User: Which surface of the target does this antibody Fv cover? The target is a response regulatory domain-containing protein from Bacteroidota.

Target: MVILIAEDDPMILMTLETFFIKEGYQVITANNGREAIQKIEEYLPDIIITDVMMPFYSGLEIIAKIKNGVNKKIAVVVLSAMGQESAVKEAFELGADDYLTKPFSLVELSLRVKRLVKVKARNTLYQLDEKL

Starting antibody: VH: QVQLVQSGAEVKKPGSSVKVSCKASGGTFIFSLRHWVRQAPGQGLEWMGIIAPFSGKGYYNQRFKGRVTITADESTSTAYMELSSLRSEDTAVYYCARSDIESYYFFLLEVWGQGTLVTVSS VL: DIVMTQTPLSLSVTPGQPASISCRSSQSLDDSNGSNYVHWYLQKPGQSPQLLIYESHKTGSGVPDRFSGSGSGTDFTLKISRVEAEDVGVYYCMQSFDGILTFGQGTKLEIK

Folding the sequences together gives this model.
């Protein structure tokens, strides 16, 4: 499982990277939306954790690009600040799979990611059964 | 139980560099964060920067960014802080500290080293 | 950078009496869940700092019950219900909310 983490705060980003590497994931990081889009196209991650608001391209723009592209199966968890409820609602309308409000427990974020991993695994098996 | 043991006191001349070590015992070295904080004589605490030992990535307080390098060596469980172009105002006690990322999102300095006095004088 | 301002900078207390130290931040330090990012450290003479209070009100491991913290938004308080001789030192608040970590100037507590 490959996770891309898009976060413009470098201390938060290094903390998330270290945590998910410890949890056994391959982790790719981006500290702005432009870098995130480039790395999504290059690495095709299974899961994206993104700020809803970032320099250059927002998390909303990242979700729109992913969910309208060929890799629309990528799961997206959105990180938001207090007071960004309308942006979170828009993220779900664009196809986000879950969210957490900053600041958050790393353990809670991990549990949400694990649930999405289980959902992706089940959906893959369903698609294989339908082709057979 | 995590303990942080720092290298001994140093006397340096202006314009030189100093490298302070911080050896960890107990706990997980590579999956925790290391901070450096300094305290000039009779002054308060000033955060200098942080490193994530697994990735080698660091982030520095901008007032030190041209002169501070923080590194980590997994094989010895040791973090280092190097301060270059020393001035008399860099005379201070230098502390390392550990953040446990499993606990909280907010960088709590839970374990501190004993401190290393660096004296910069002619 | 978030500025942390402590008052008073020096405090002289008769043993057994209460003490109170205030810390004000240049912006709100609350999270979306009502937690906040203010922590208190004590530096005893000749020692490194030690954690007393985290998240404004939670006590660190091994910290006596006479220490308590409170506050939210921009205003935070550390209280010692009955000051003891071993409480002598410099008390620092610290924020870990945003950007770099910043400390208050310190409050020196002395025994009368």
């Amino acid at each position: 499982m490959v996770i891309l983490i898009a976060e413009d705060d470098p201390m938060i980003l290094m903390t998330l990277e270290t945590f998910f590497i410890k949890e056994g994931y391959q982790v790719i990081t981006a500290n702005n939306g432009r870098e995130a889009i480039q790395k999504i196209e290059e690495y095709l991650p299974d899961i994206i954790i993104t700020d809803v608001m970032m320099p250059f391209y927002s998390g909303l723009e990242i979700i729109a690009k992913i969910k309208n592209g060929v890799n629309k199966k990528i799961a997206v968890v959105v990180l938001s600040a207090m007071g960004q409820e309308s942006a979170v609602k828009e993220a779900f309308e664009l196809g986000a799979d879950d969210y957490l409000t900053k600041p958050f427990s790393l353990v809670e974020l991990s549990l949400r990611v694990k649930r999405l991993v289980k959902v992706k695994a089940r959906n893959t098996l369903y698609q294989l059964d339908e082709k057979l | 139980q995590v303990q942080l043991v720092q290298s001994g006191a140093e006397v340096k001349k202006p314009g030189s560099s100093v490298k302070v070590s911080c050896k960890a015992s107990g706990g997980t070295f590579i999956f925790s964060l290391r901070h450096w904080v300094r305290q000039a004589p009779g002054q308060g605490l000033e955060w200098m920067g942080i490193i994530a030992p697994f990735s080698g990535k660091g982030y520095y307080n901008q007032r030190f960014k041209g002169r501070v390098t923080i590194t980590a060596d997994e094989s010895t469980s040791t973090a280092y802080m190097e301060l270059s172009s020393l001035r008399s105002e860099d005379t201070a006690v230098y502390y390392c500290a550990r953040s446990d990322i499993e606990s909280y999102y907010f960088f709590l300095l839970e374990v501190w080293g004993q401190g290393t006095l660096v004296t910069v004088s002619s | 950078d978030i500025v942390m301002t402590q008052t008073p900078l020096s405090l002289s207390v008769t043993p057994g009496q209460p003490a109170s130290i205030s810390c004000r931040s240049s912006q709100s330090l609350d999270d979306s869940n009502g937690s906040n990012y203010v922590h208190w450290y004590l530096q005893k003479p000749g020692q490194s700092p030690q954690l007393l209070i985290y998240e404004s009100h939670k006590t660190g491991s091994g910290v006596p019950d006479r220490f308590s913290g409170s506050g939210s938004g921009t205003d935070f308080t550390l209280k010692i219900s009955r000051v003891e001789a071993e409480d002598v030192g410099v008390y620092y608040c610290m924020q870990s909310f945003d950007g770099i970590l910043t400390f208050g100037q310190g409050t020196k507590l002395e025994i009368k």

Expert: It covers a largely hydrophobic helix face, target P10 to K22, and a neighboring patch around target P103. The heavy chain supplies most of the contacts. Numbering is sequential along each chain, not by an antibody scheme. All structures and effects here are computed, not measured, so real binding may differ.

User: What happens with F to A at heavy-chain position 106 and G to L at light-chain position 99?

Expert: Computed binding goes down. Heavy-chain F106 has no lasting target contact, while light-chain G99 grazes target D9 and M11. Leucine may crowd that spot, but the variant cannot be placed reliably.

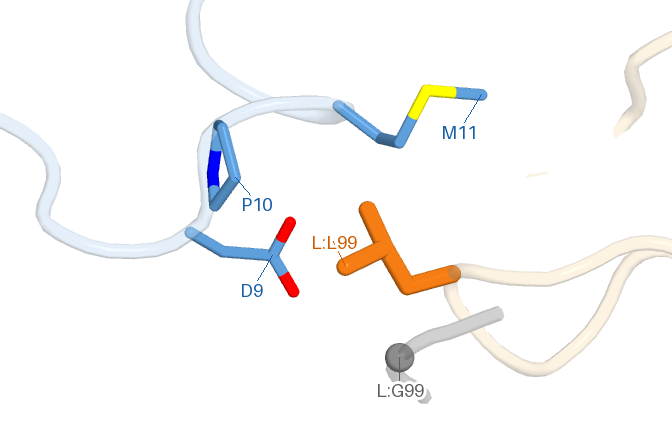
G to L at light-chain position 99 near target D9, P10 and M11, with the old side chain gray, the new one orange and target residues blue. The close-ups each come from a single predicted structure, whose polar contacts are dashed; the text goes by what most predictions agree on, which may be fewer bonds.

User: What about heavy-chain I to H at position 30 and K to Y at position 57?

Expert: This variant is predicted to bind far worse. Heavy-chain I30 only brushes target T18, but K57 forms a salt bridge with target E17 and a hydrogen bond to T29. Losing that charge may matter, though the new contacts are uncertain.

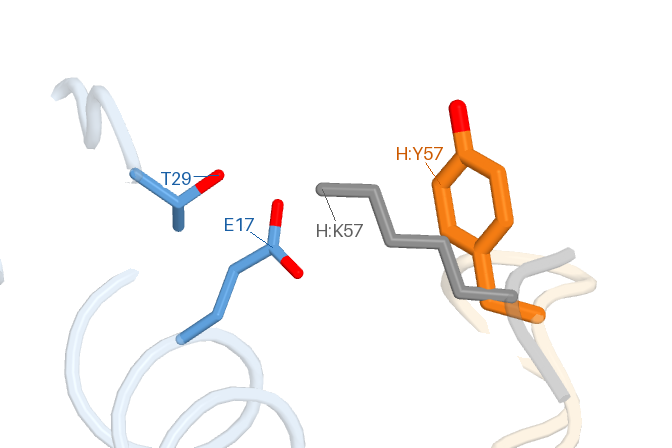
K to Y at heavy-chain position 57, with target E17 and T29.

User: And heavy-chain I to Y at position 50, G to Y at 58 and F to T at 107?

Expert: Together they are expected to reduce affinity greatly. Heavy-chain I50 and F107 originally press against target M11, with I50 also meeting M14, which G58 skims. No dependable pose emerges, but a bulkier residue at 50 and a smaller one at 107 could spoil the fit around these methionines.

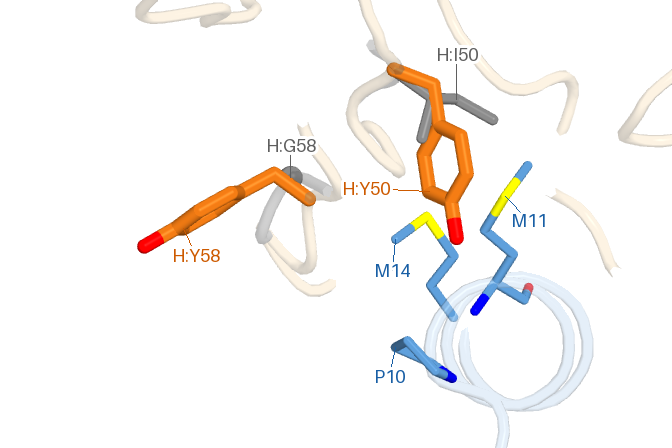
Heavy-chain I to Y at 50 and G to Y at 58, overlaid on the earlier pose beside target P10, M11 and M14.

User: How about heavy-chain F to T at position 31 and I to N at position 101?

Expert: Computed binding falls sharply. Heavy-chain F31 rests on target I21 and K22, and heavy-chain I101 on target T15, T18 and F19. The polar replacements probably cover this stretch poorly, although their placement is unresolved.

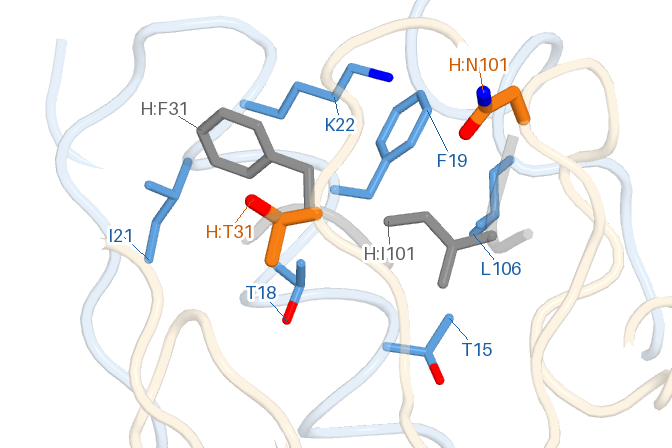
Heavy-chain F to T at 31 and I to N at 101, overlaid on the earlier pose near target T18, F19, I21 and K22.

User: What if heavy-chain F to T at position 31 comes with G to L at 58 and F to Y at 107?

Expert: That is predicted to be very harmful. It removes the ring lying on target I21 and K22, adds bulk near M14 and puts a hydroxyl on the ring contacting M11. With no trustworthy pose, any of these could be responsible.

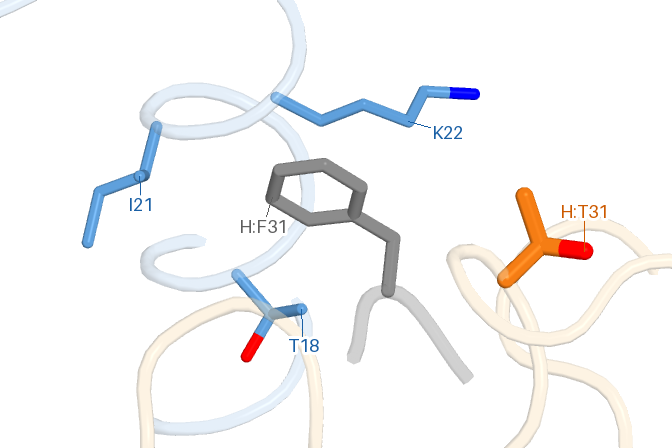
F to T at heavy-chain position 31, with target T18, I21 and K22.

User: And heavy-chain F to Q at position 31 with I to Q at position 101?

Expert: A large loss of affinity is expected, again without a clear pose. Glutamine is longer than threonine or asparagine but still polar, suggesting that the target surface from T15 to K22 prefers hydrophobic partners. The starting antibody remains the best design so far.

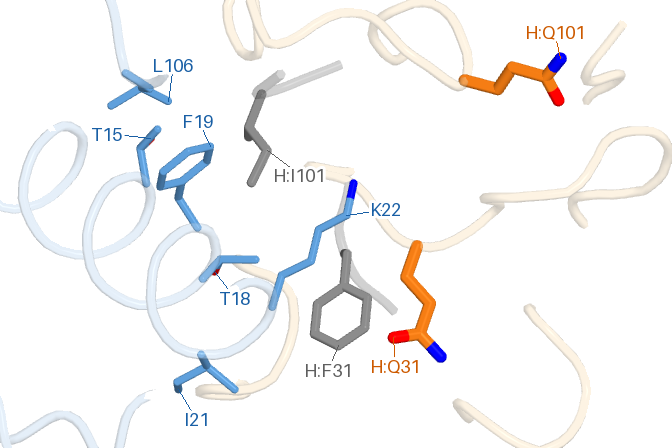
Heavy-chain F to Q at 31 and I to Q at 101, overlaid on the earlier pose near target T18, F19, I21 and K22.

User: What do heavy-chain L to F at position 33 and F to A at position 106 do?

Expert: They are predicted to be helpful, giving a new best design so far. Heavy-chain L33 hardly reaches target T15 and T18, whereas F33 settles against both and M14. Position 106 makes no steady contact either way, so the larger ring at 33 is the likelier cause, though it is not tested alone. Elsewhere, heavy-chain Y104 gains target P103, and heavy-chain Y105 loses target F104.

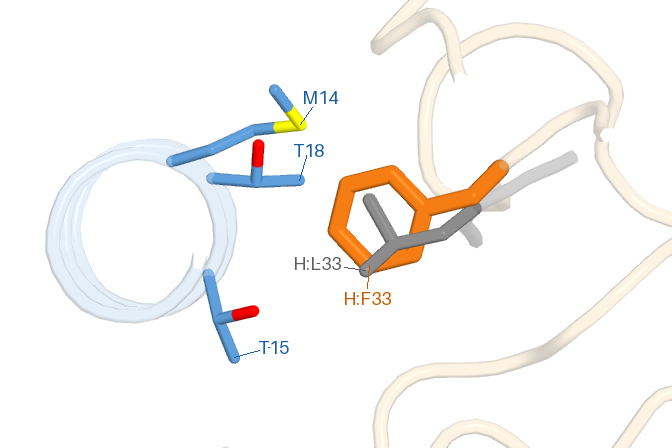
L to F at heavy-chain position 33, with target M14, T15 and T18.

User: From there, what about heavy-chain G to Y at position 58 and Y to R at position 105?

Expert: Computed binding goes up markedly, and both mutations carry forward. Heavy-chain Y105 lies against target I12 and P103. Arginine keeps I12, adds M11 and forms a salt bridge with target D9. Its hydrocarbon stem and positive tip plausibly suit a hydrophobic patch edged by an acid. Heavy-chain position 58 still only skims target M14.

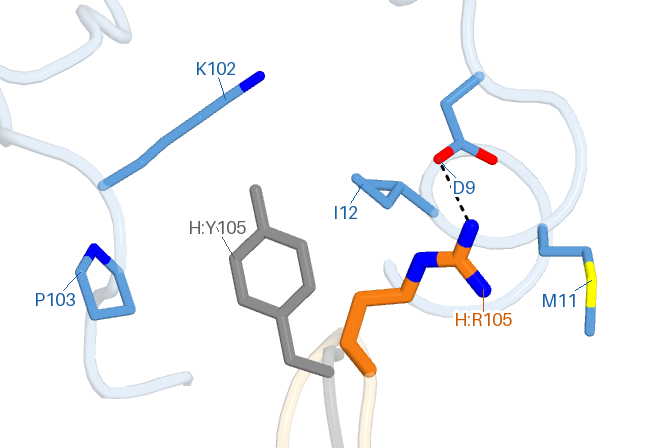
Y to R at heavy-chain position 105, with target D9, M11, I12 and P103.

User: How about S to G at heavy-chain position 103 and G to L at light-chain position 99?

Expert: The pair is predicted to bind much worse than the best design so far. Heavy-chain position 103 keeps its faint contact with target T15 and L106. Light-chain L99 gains packing against target P10 and M11, but heavy-chain W47 and Y59 lose M11, and F33 loses target T15. Leucine may displace useful contacts, or glycine may loosen its loop.

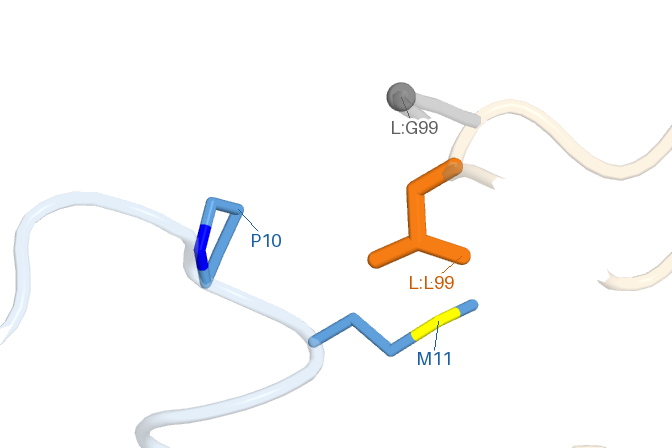
G to L at light-chain position 99, with target P10 and M11.

User: And I to L at heavy-chain position 101, with light-chain G to A at 60 and G to L at 99?

Expert: This is expected to reduce affinity substantially. Heavy-chain L101 retains target T18 and F19 and adds L106, light-chain L99 again meets target P10 and M11, and light-chain position 60 stays out of contact. These contacts do not explain the loss.

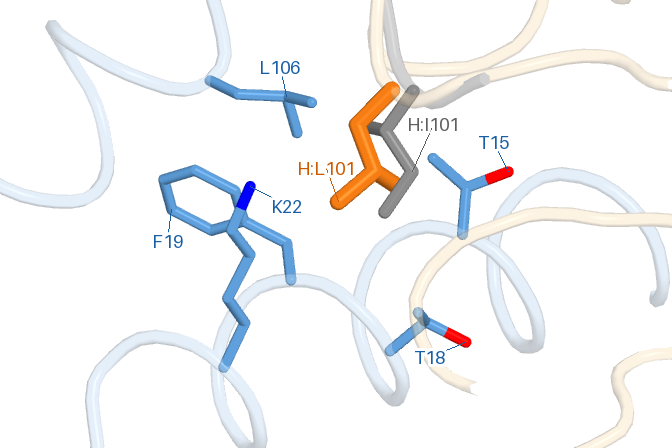
I to L at heavy-chain position 101, with target T18, F19 and L106.

User: What about R to V at heavy-chain position 105 and D to N at light-chain position 98?

Expert: Computed binding drops steeply. Valine touches target P103 but gives up arginine's salt bridge to D9 and its packing with M11 and I12. Light-chain N98 removes a negative charge close to target D9, but any relief apparently fails to compensate.

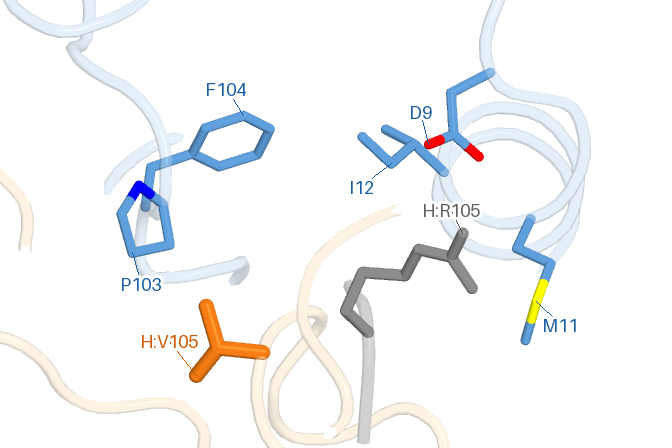
R to V at heavy-chain position 105, with target D9, M11, I12 and P103.

User: And heavy-chain S to N at position 55 and R to S at 105, plus light-chain I to P at 100?

Expert: The combination is predicted to be strongly harmful. Heavy-chain N55 preserves the hydrogen bond to target E17, but S105 has no stable contact, and light-chain P100 loses a slight touch on target M11. The missing arginine is again a likely contributor.

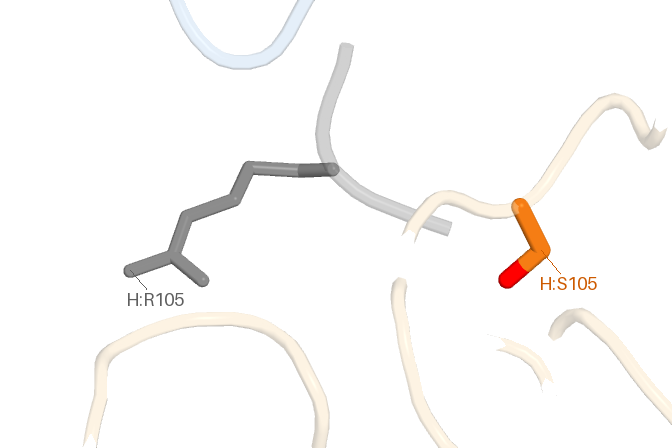
R to S at heavy-chain position 105, with the old binder overlaid on the new pose and no target residue close enough to draw.

User: What of heavy-chain F to Y at position 31 and Y to W at position 104?

Expert: This variant is predicted to bind worse. Heavy-chain Y31 keeps target K22 but loses T18. Heavy-chain Y104 contacts target I12, K102, P103 and F104, and tryptophan trades P103 for T15, L16 and L106. A wider reach need not mean a better fit, though either mutation could be the cause.

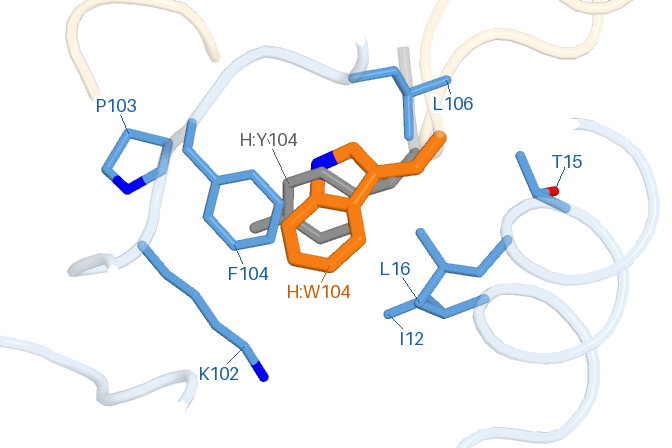
Y to W at heavy-chain position 104, with target I12, T15, L16, P103 and L106.

User: How about heavy-chain F to V at position 54, K to R at 57 and Y to T at 58?

Expert: These are expected to enhance affinity, and all three join the best design so far. Heavy-chain R57 keeps the salt bridge to target E17, lies along M14 and T29, and hydrogen-bonds to T29. Heavy-chain V54 holds target I21 and adds T18, while position 58 remains marginal. Arginine's reach and valine's compactness may both contribute.

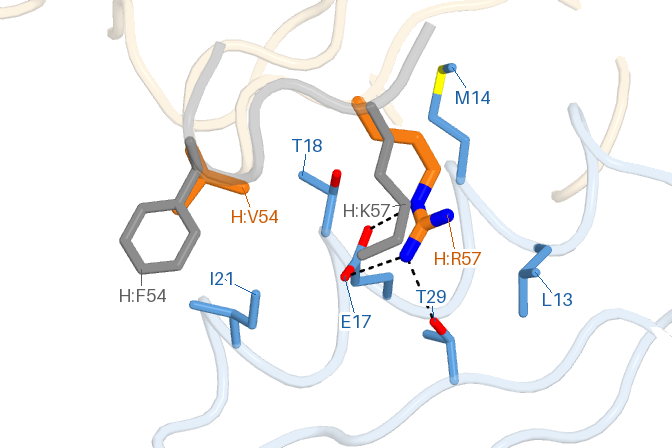
Heavy-chain K to R at 57 and F to V at 54, with target M14, E17, T18, I21 and T29.

User: And heavy-chain R to K at position 57, R to S at 105 and F to N at 107?

Expert: Computed binding goes far down. Heavy-chain K57 keeps the polar links to target E17 and T29 but loses packing with M14 and T29. Heavy-chain S105 disengages, and N107 scarcely reaches target M11. Uncovering M11 and losing the D9 bridge probably both hurt.

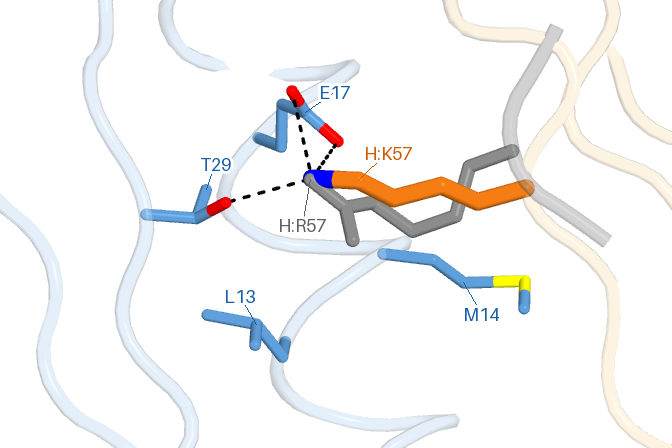
R to K at heavy-chain position 57, with target M14, E17 and T29.

User: What about heavy-chain S to L at position 55 and Y to F at 59, with light-chain S to K at 32?

Expert: This variant is predicted to bind far worse. Heavy-chain L55 touches target E17 but lacks serine's hydrogen bond, while heavy-chain R57 and V54 lose target T29 and I21, respectively. Heavy-chain F59 adds target M14 and light-chain K32 leans on target M82, seemingly too little to offset the disruption.

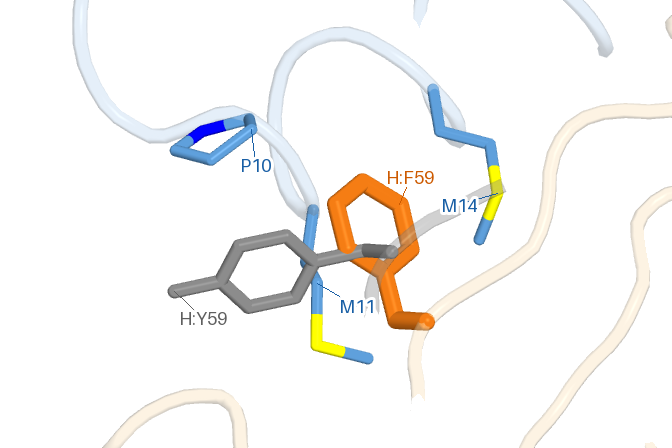
Y to F at heavy-chain position 59, with target P10, M11 and M14.

User: Which design is best overall?

Expert: The one with heavy-chain F33, V54, R57, T58, R105 and A106 and the original light chain. It is predicted to bind far better than the start, with a confidently modelled interface.

Final antibody: VH: QVQLVQSGAEVKKPGSSVKVSCKASGGTFIFSFRHWVRQAPGQGLEWMGIIAPVSGRTYYNQRFKGRVTITADESTSTAYMELSSLRSEDTAVYYCARSDIESYRAFLLEVWGQGTLVTVSS VL: DIVMTQTPLSLSVTPGQPASISCRSSQSLDDSNGSNYVHWYLQKPGQSPQLLIYESHKTGSGVPDRFSGSGSGTDFTLKISRVEAEDVGVYYCMQSFDGILTFGQGTKLEIK

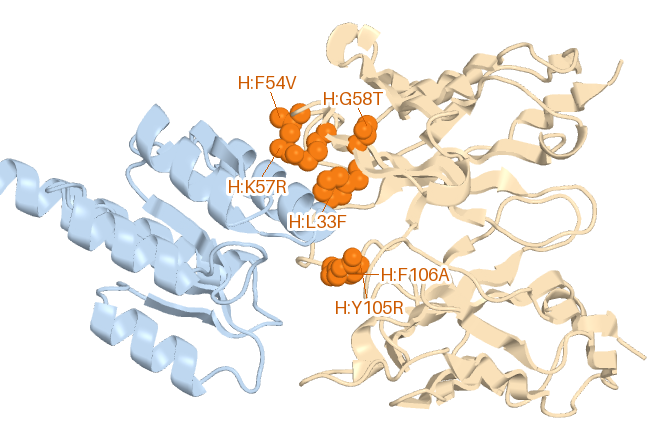
The final complex, with the target pale blue, the binder pale orange and side chains that differ from the start as orange spheres.

User: So what does this target want from a binder?

Expert: The predictions favor hydrophobic cover along the helix: heavy-chain W47, I50, Y59 and F107 around target M11, heavy-chain F33 over target M14, T15 and T18, and heavy-chain F31, V54 and I101 across target T18 to K22. Heavy-chain Y104 covers the target's P103 loop. At the acidic edges, they favor heavy-chain R105 facing target D9, and heavy-chain R57 plus a hydrogen-bonding residue at 55 facing target E17.

They disfavor variants with polar replacements at heavy-chain 31, 101 or 107, short side chains at heavy-chain 105, or leucine at light-chain 99. Because the mutations come in groups, each single-position preference remains an inference.